The target was Gp21 from Enquatrovirus, or possibly one domain of it: MKVNVLRRKKVPFFQINCGSCFQHDDDYYMKCSYQSKEHFYGVNLQTGHLFTFDNNDFVYPVTLEACIPDPLNK

The starting design was an antibody Fv, numbered here sequentially along each chain: VH: EVQLVESGGGLVQPDGSLRLSCAVSGYSINNNSWWNWIRQTPGKGLEWVASVYSNGYAYYNPSVKGRITISRDGSKNTFYLQMNSLRAEDTAVYYCAKTGDDSYYWYFDVWGQGTLVTVSS VL: DIQLTQSPSSLSASVGDRVTITCRASKSVTEDDDNFLNWYQQKPGRAPKLLIYAASDLESGVPSRFSGSGSGTDFTLTISSLQPEDFATYYCQQSFSYPLTFGQGTKVEIK

In silico complex, binder last:
Amino acid sequence: MKVNVLRRKKVPFFQINCGSCFQHDDDYYMKCSYQSKEHFYGVNLQTGHLFTFDNNDFVYPVTLEACIPDPLNK
Amino acid sequence: EVQLVESGGGLVQPDGSLRLSCAVSGYSINNNSWWNWIRQTPGKGLEWVASVYSNGYAYYNPSVKGRITISRDGSKNTFYLQMNSLRAEDTAVYYCAKTGDDSYYWYFDVWGQGTLVTVSS
Amino acid sequence: DIQLTQSPSSLSASVGDRVTITCRASKSVTEDDDNFLNWYQQKPGRAPKLLIYAASDLESGVPSRFSGSGSGTDFTLTISSLQPEDFATYYCQQSFSYPLTFGQGTKVEIK
């Protein structure tokens, strides 16, 4: 069986859509719709911690899904 | 077919204000996409001005920060450029444009016809 | 800000000629093998039209005589056999760095 692995692409942070997810430094984030005059934000999806990002930081766009666990697999 | 049509250009006095409109047809501005203003002058060529996302999140070229506001009205399928404290260097043809559906490279795949803004001396 | 400098500023060529336009960035616009550089055609009195994105990917509906190449700081747009409808000004544009910037343009005139 052939397995084709698509090349992961980095984009600058400003290109991430609001509410979309990205990976940076091995952690997963969501770009926040809130912005201040000087700061742009992503929330760490594992910890809930809010981080600032520079618009020119390169990050990996990712598609993530949240699931409600099957009650039979506790 | 996606179409963008600018309106609201014209002659304006220095330090005056003007609001440009971009009416979008064939595509909802409420979709997850970026909507842009780009201006063109013989001296400076093409210059990106501002972008707005479907939720109102905005980016501005630092050259216009504080004088220009981009906004949207999803019920009219229209986005806007409010320009204040206008200067001679703001004289340009203003285009509205859609960022392409592939979010990787932020290219502008559909453009309006442009509207001329002239700031008199 | 990343400046994009195009060469030449203008050129004249005959129908059927091969035309090459260059775009040089003041800083690399490549991350890994991804090139954040796009090309547009603009005819007099009209809006720009996307030709090429990601340095080499042809936009749908664009004739195959247009091609793009390059990486890092040096990029090229080529028209393999110039047609009368290719009379226009051509612009490069980068999306590697905020704010987005365009080259100053290259005007192509048909002899």

The site centred on the target's helical Phe14 and Gln15, with heavy-chain Tyr59 and Trp106 and light-chain Tyr98 and Leu100 gathered around that phenylalanine. CDR-H2 covered target Asn17, Cys18 and their neighbours, while CDR-L1 met target Phe58 and a basic loop carrying Arg7, Lys9 and Lys10. Every structure and change in binding that follows was computed, and none was measured at the bench.

## Round 1: two tyrosines and an aspartate

We began with heavy-chain tyrosine 53 to asparagine, light-chain aspartate 32 to proline and light-chain tyrosine 98 to aspartate. Tyr53 had rested on target Asn17 and Cys18, and Asp32 had grazed Lys10. Tyr98 had lain against target Phe14 and Asn55, its backbone hydrogen-bonding to Asn56.

The variant was expected to show weaker binding than the start, which remained our working design. It could not be placed reliably on the target, but a charge beside target Phe14 was one plausible cost.

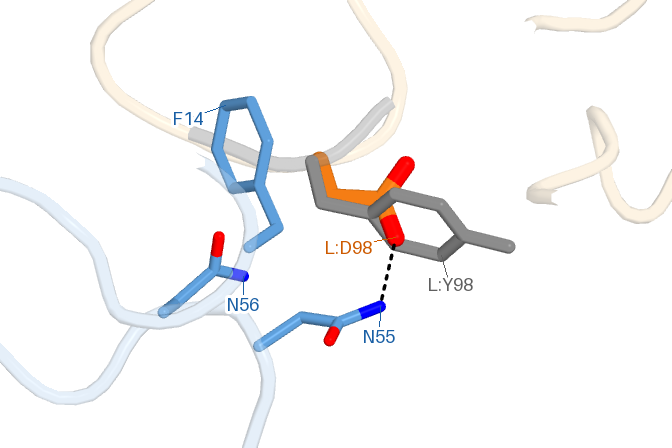
Light-chain tyrosine 98 to aspartate, with the old side chain gray, the new one orange, and target Phe14, Asn55 and Asn56 blue. The close-ups each come from a single predicted structure, whose polar contacts are dashed; the description keeps to bonds found in a majority of the models.

## Round 2: three glycines

Next came heavy-chain tyrosine 59, light-chain serine 97 and light-chain leucine 100, each to glycine. Tyr59 had touched target Phe14, Phe40 and Asn55 and hydrogen-bonded to Lys31 and Asn55. Ser97 had bonded to target Asn56, and Leu100 had leaned on Phe14.

Predicted binding strength seemed lower than for the working design. No dependable structure emerged, though glycines would presumably uncover target Phe14 and loosen the binder's loops.

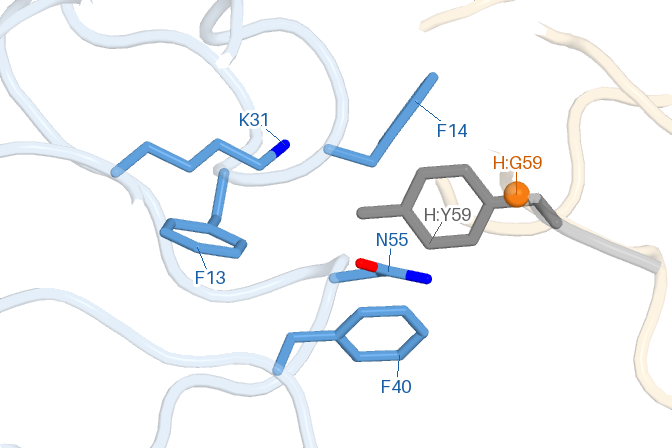
Heavy-chain tyrosine 59 to glycine, near target Phe14, Lys31, Phe40 and Asn55.

## Round 3: three aromatic positions

This round combined heavy-chain tyrosine 104 to isoleucine with light-chain phenylalanine 36 to tyrosine and tyrosine 98 to proline. Tyr104 had covered target Val11 and Pro61, Phe36 had met target Val11, Pro12 and Phe58, and Tyr98 had engaged target Phe14, Asn55 and Asn56.

Following these mutations, the target was predicted to be bound worse than by the working design. The new contacts were uncertain, but losing two broad rings may have thinned the packing.

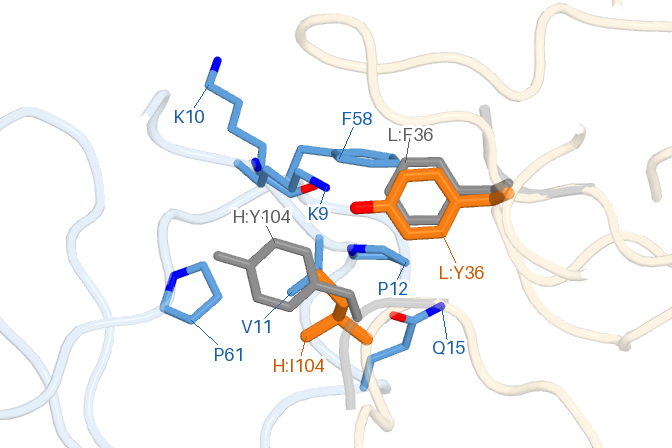
Light-chain phenylalanine 36 to tyrosine and heavy-chain tyrosine 104 to isoleucine, overlaid on the earlier pose near target Val11, Pro12, Phe58 and Pro61.

## Round 4: the CDR-H2 rings

Heavy-chain tyrosine 53 to valine and tyrosine 57 to histidine came with light-chain aspartate 33 to glutamate. Between them, the tyrosines had covered target Asn17, Cys18, Lys31, Ser33 and Gln35, while the aspartate had only brushed Arg7.

These substitutions reduced the computed affinity. The binder's position was unresolved, so we can only suspect that smaller side chains covered target Cys18 poorly.

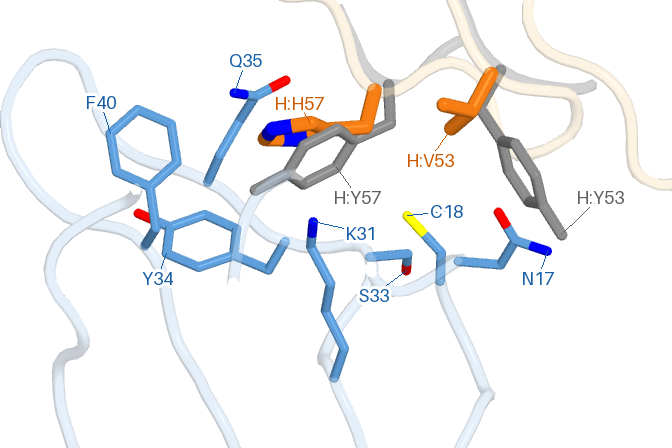
Heavy-chain tyrosine 57 to histidine and tyrosine 53 to valine, overlaid on the earlier pose near target Asn17, Cys18 and Gln35.

## Round 5: both chains

Here we had heavy-chain tyrosine 53 to methionine and tyrosine 59 to histidine, plus light-chain glutamate 31 to aspartate and serine 97 to isoleucine. The tyrosines had occupied the patches around target Cys18 and Phe14. Glu31 had touched target Phe58 and formed a salt bridge with Lys10, and Ser97 had bonded to target Asn56.

This variant would presumably bind more weakly than the working design, by prediction. There was no trustworthy geometry to inspect, but histidine and aspartate may have been too short to reach the old partners.

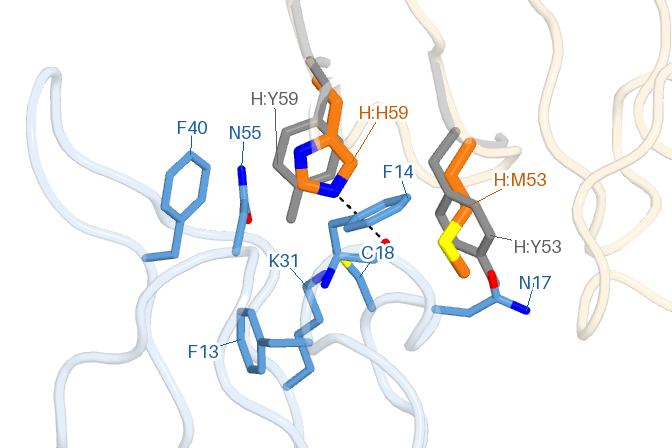
Heavy-chain tyrosine 59 to histidine and tyrosine 53 to methionine, near target Phe14, Cys18, Lys31 and Asn55.

## Round 6: heavy-chain 104

Heavy-chain tyrosine 104 to tryptophan came alone, changing the ring that lay on target Val11 and Pro61.

Modelled binding strength seemed level with the working design, so tyrosine stayed. Tryptophan touched the same residues, suggesting that either ring supplied enough nonpolar surface.

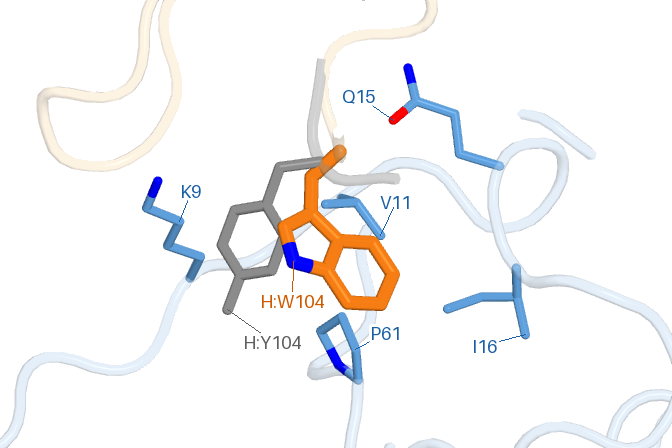
Heavy-chain tyrosine 104 to tryptophan, near target Lys9, Val11 and Pro61.

## Round 7: tryptophan and two arginines

Heavy-chain tyrosine 104 to tryptophan returned, with light-chain phenylalanine 36 to arginine and serine 97 to arginine. The old rings had covered target Val11, Pro12, Phe58 and Pro61, and the serine had bonded to Asn56.

After these mutations, the target was expected to be bound worse. No clear arrangement emerged. Because tryptophan alone had been neutral, suspicion fell on the arginines, particularly Arg36, a positive charge facing a nonpolar patch near target lysines.

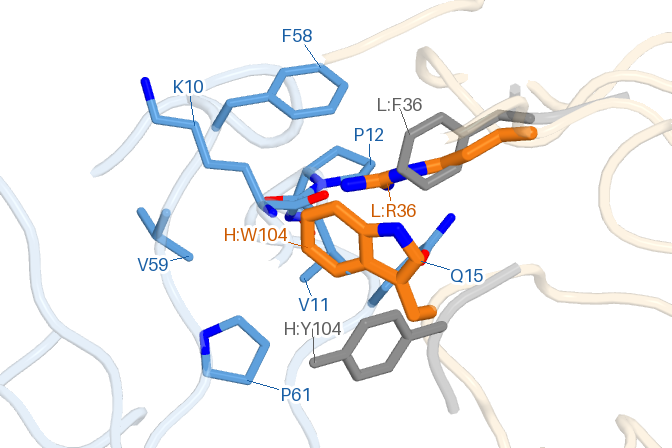
Light-chain phenylalanine 36 to arginine and heavy-chain tyrosine 104 to tryptophan, overlaid on the earlier pose near target Val11, Phe58 and Pro61.

## Round 8: light-chain 36

Light-chain phenylalanine 36 to isoleucine was the sole mutation, at the position facing target Val11, Pro12 and Phe58.

The substitution reduced predicted affinity and left the complex poorly defined. Isoleucine is hydrophobic too, so phenylalanine's reach or flat shape probably mattered.

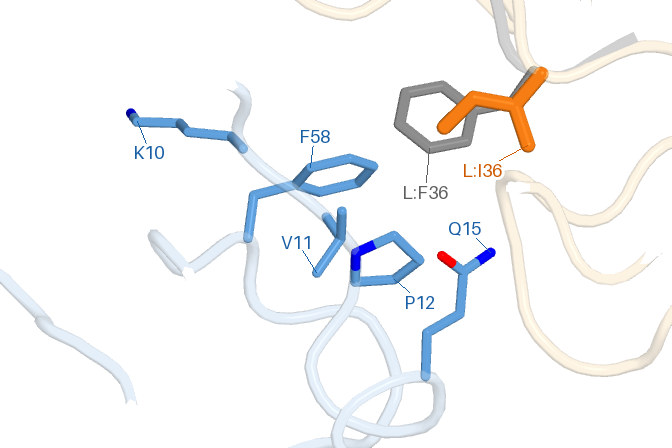
Light-chain phenylalanine 36 to isoleucine, near target Val11, Pro12 and Phe58.

## Round 9: heavy-chain 103

Then came heavy-chain serine 103 to arginine. This CDR-H3 serine had made only glancing contact with target Gln15.

The variant was predicted to show far stronger binding, and it became the working design. Yet the arginine had no consistent partner. Elsewhere, heavy-chain Asn55 settled against target Cys18 and heavy-chain Tyr59 hydrogen-bonded to the backbone of target Phe14, while heavy-chain Tyr105 lost its bond to target Lys9. The effect may have been indirect, since the contacts did not explain its size.

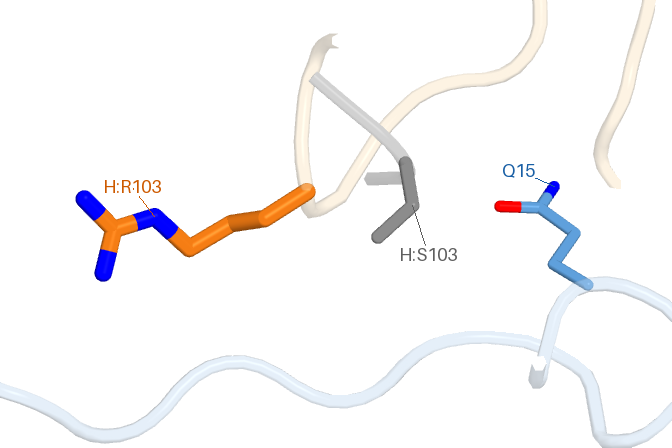
Heavy-chain serine 103 to arginine, near target Gln15.

## Round 10: CDR-H2 and CDR-L1

Heavy-chain asparagine 55 to serine and tyrosine 57 to phenylalanine accompanied light-chain glutamate 31 to tyrosine. Both heavy-chain residues had touched target Cys18, with the tyrosine also spanning Lys31, Ser33 and Gln35. The glutamate had paired with target Lys10 and touched Phe58.

Computed binding strength seemed higher than for the working design, and all three were carried forward. Ser55 only skimmed target Cys18 and Ser33, while Phe57 kept the old contacts and added target Phe40. Tyr31 lay against target Lys10 and Phe58, replacing the salt bridge with a hydrogen bond. Better aromatic packing was a likely reason, though no mutation was tested separately.

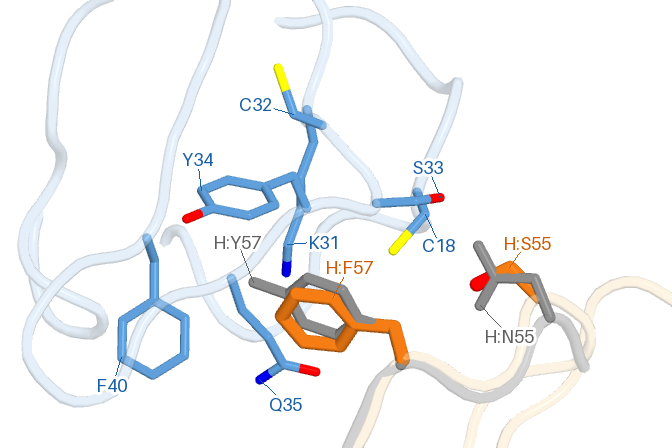
Heavy-chain tyrosine 57 to phenylalanine and asparagine 55 to serine, near target Cys18, Ser33 and Phe40.

## Round 11: four rings

The heavy-chain mutations were tyrosine 53 to tryptophan, phenylalanine 57 to histidine and tyrosine 59 to histidine, joined by light-chain tyrosine 31 to isoleucine. The heavy-chain rings had covered the surface around target Cys18, Phe40 and Phe14, and Tyr31 had held target Lys10 and Phe58.

Following these changes, the target was predicted to be bound far worse than by the working design. Trp53 and His57 retained similar partners, but His59 lost the hydrogen bonds to target Lys31 and Asn55. Ile31 let go of target Lys10, and light-chain Phe36 slipped off target Pro12. Those losses together probably explained the drop.

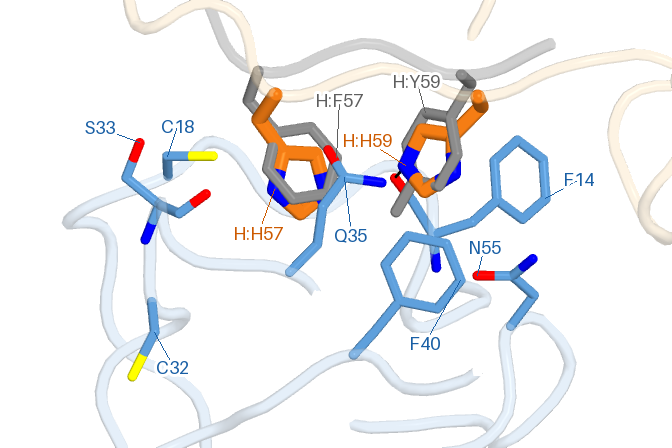
Heavy-chain phenylalanine 57 and tyrosine 59, each to histidine, near target Phe14, Cys18, Phe40 and Asn55.

## Round 12: three loops

Heavy-chain alanine 58 to glycine and tryptophan 106 to tyrosine came with light-chain serine 97 to aspartate. Ala58 had made a backbone hydrogen bond with target Gln35, Trp106 had pressed against target Phe14 and Gln15, and Ser97 had bonded to target Asn56.

The substitutions greatly reduced modelled affinity and were dropped. With no reliable structure, a smaller ring over the target helix was only one candidate, alongside added flexibility and charge.

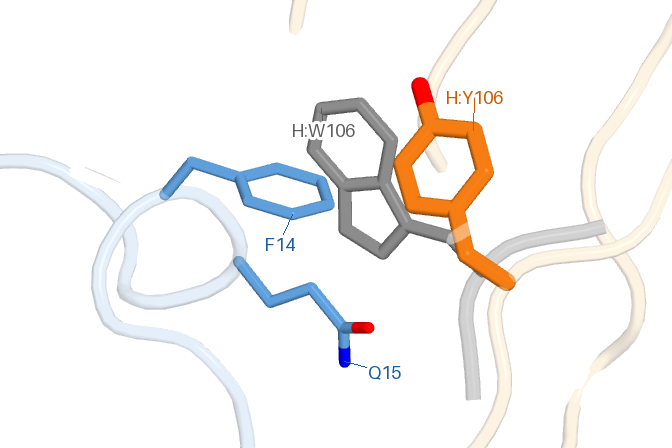
Heavy-chain tryptophan 106 to tyrosine, near target Phe14 and Gln15.

## Round 13: CDR-H2 and CDR-L3

We next saw heavy-chain tyrosine 53 to phenylalanine and alanine 58 to threonine, with light-chain serine 95 to lysine and tyrosine 98 to leucine. Tyr53 had touched target Asn17 and Cys18, and Tyr98 target Phe14 and Asn55. Ala58, Ser95 and Tyr98 had made backbone hydrogen bonds with target Gln35, Gln15 and Asn56, respectively.

The variant was expected to show stronger binding and became the working design. Each new residue kept its predecessor's partners, with Lys95 now bonding through its side chain. Heavy-chain Tyr105 regained target Lys9, and light-chain Ser97 rested on target Asn56 without its hydrogen bond. The two tyrosine hydroxyls seemed dispensable, but the gain belonged to the set as a whole.

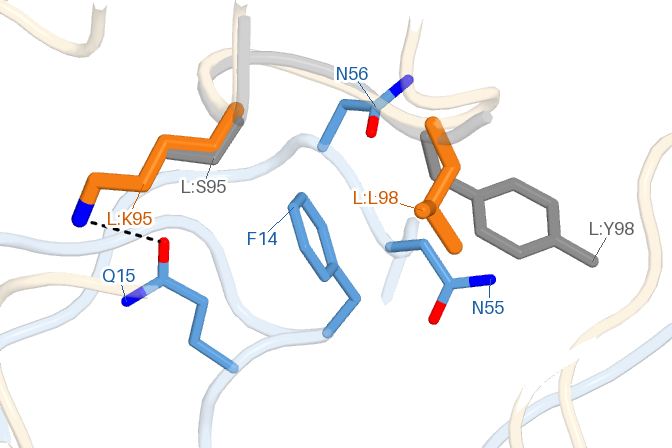
Light-chain tyrosine 98 to leucine and serine 95 to lysine, near target Phe14, Gln15, Asn55 and Asn56.

## Round 14: heavy-chain 101

Heavy-chain aspartate 101 to glycine removed a side chain with no lasting target contact.

Predicted binding strength seemed level with the working design, which we kept. Glycine made no steady contact either, and small hydrogen-bond rearrangements at target Gln15 and Gln35 apparently mattered little.

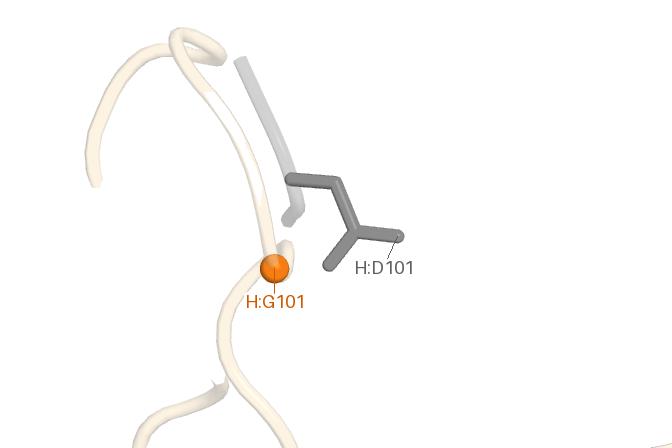
Heavy-chain aspartate 101 to glycine, with no target residue close enough to draw.

## Round 15: heavy-chain 103 again

The mutation was heavy-chain arginine 103 to threonine. By now, the arginine lay against target Pro61 and hydrogen-bonded to Thr63.

Following this change, the target was predicted to be bound about as well as by the working design, and arginine stayed. Threonine touched target Val11 and Gln15, perhaps offsetting the lost contacts, which included heavy-chain Tyr105's bond to target Lys9. Positive charge therefore seemed unnecessary here.

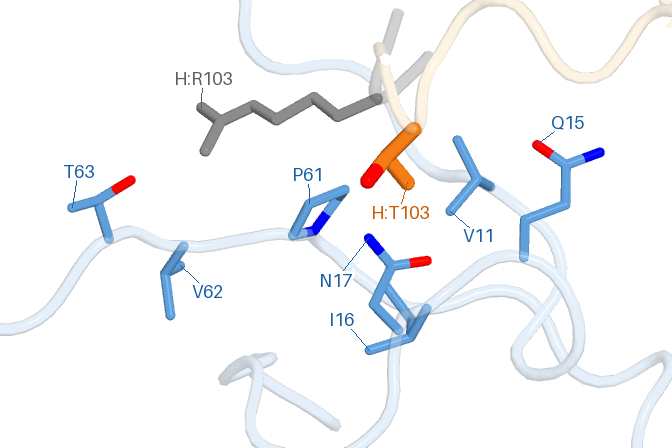
Heavy-chain arginine 103 to threonine, near target Val11, Gln15, Pro61 and Thr63.

## Round 16: heavy-chain 102

Heavy-chain aspartate 102 to glutamate lengthened another side chain without a regular target partner.

The substitution was about neutral for computed affinity and was not kept. Glutamate just reached target Asn17, probably too lightly to matter, and heavy-chain Tyr105 again lost its bond to target Lys9.

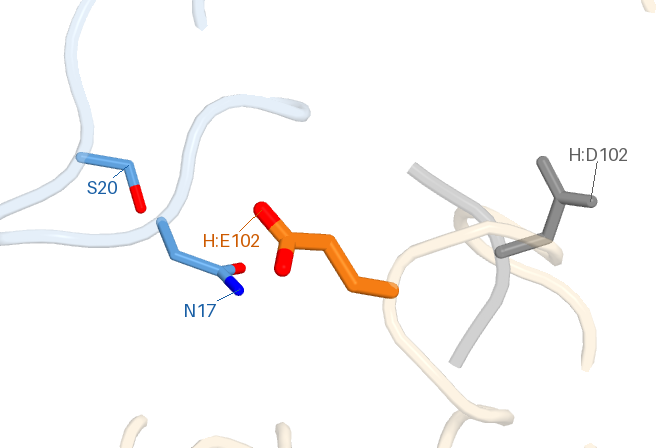
Heavy-chain aspartate 102 to glutamate, near target Asn17 and Ser20.

## Round 17: changes in size and charge

Heavy-chain glycine 56 to arginine, phenylalanine 57 to isoleucine and arginine 103 to alanine joined light-chain phenylalanine 96 to glutamine. Gly56 had grazed target Gln35, and Phe57 had covered target Cys18, Lys31, Ser33, Gln35 and Phe40. Arg103 had met target Pro61 and Thr63, and Phe96 target Phe58.

The variant was predicted to show far weaker binding than the working design. Ile57 gained target Tyr34 but lost Lys31, Ala103 touched only target Gln15, and Arg56 and Gln96 kept the old partners. Heavy-chain Ser55, Tyr59 and Tyr105 lost hydrogen bonds to target Ser33, Asn55 and Lys9, respectively, suggesting a disturbance spread across the interface.

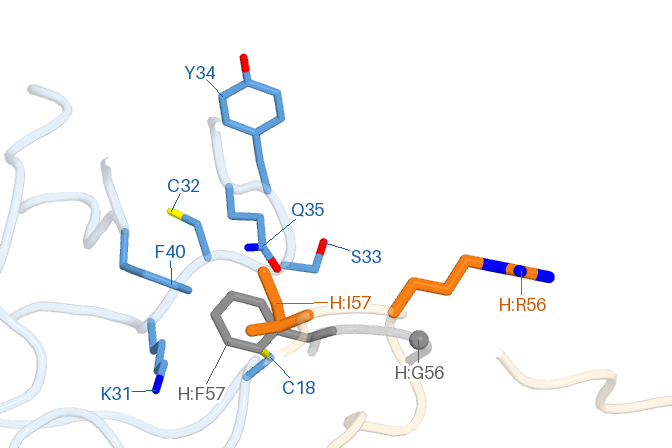
Heavy-chain phenylalanine 57 to isoleucine and glycine 56 to arginine, near target Cys18, Lys31, Tyr34 and Gln35.

## The resulting design

The best design carried the mutations of rounds 9, 10 and 13: VH: EVQLVESGGGLVQPDGSLRLSCAVSGYSINNNSWWNWIRQTPGKGLEWVASVFSSGFTYYNPSVKGRITISRDGSKNTFYLQMNSLRAEDTAVYYCAKTGDDRYYWYFDVWGQGTLVTVSS VL: DIQLTQSPSSLSASVGDRVTITCRASKSVTYDDDNFLNWYQQKPGRAPKLLIYAASDLESGVPSRFSGSGSGTDFTLTISSLQPEDFATYYCQQKFSLPLTFGQGTKVEIK

Its interface was modelled with confidence, and it was predicted to bind far better than the start.

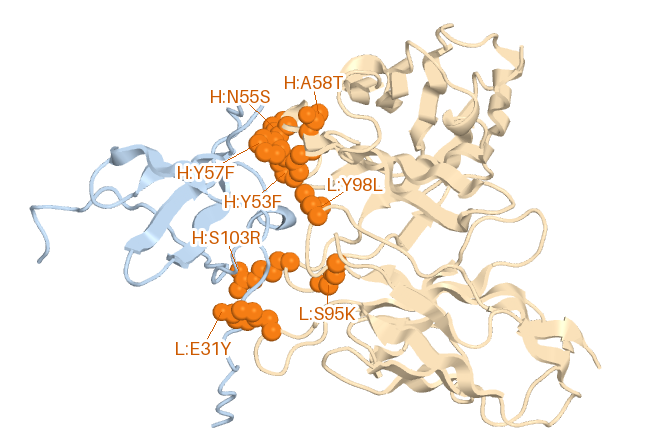
The whole final complex, with the target pale blue, the binder pale orange, and side chains that differ from the start as orange spheres.

So what did this target want? The predictions favored nonpolar cover for target Phe14, from heavy-chain Tyr59 and Trp106 and light-chain Leu98 and Leu100, with Tyr59 also supplying hydrogen bonds. They favored phenylalanines at heavy-chain 53 and 57 over target Cys18, light-chain Tyr31, Phe36 and Phe96 around target Phe58, and a hydrogen bond from light-chain 95 to target Gln15. At heavy-chain 103, arginine far outdid serine and threonine later matched arginine, while heavy-chain 104 accepted tyrosine or tryptophan.

The predictions disfavored isoleucine at light-chain 36, along with combinations that replaced interface rings with glycine, histidine or charged residues. Since most mutations came in groups, the safest reading was to preserve the packing around target Phe14, Cys18 and Phe58, and to keep side chains long enough to reach their polar neighbours.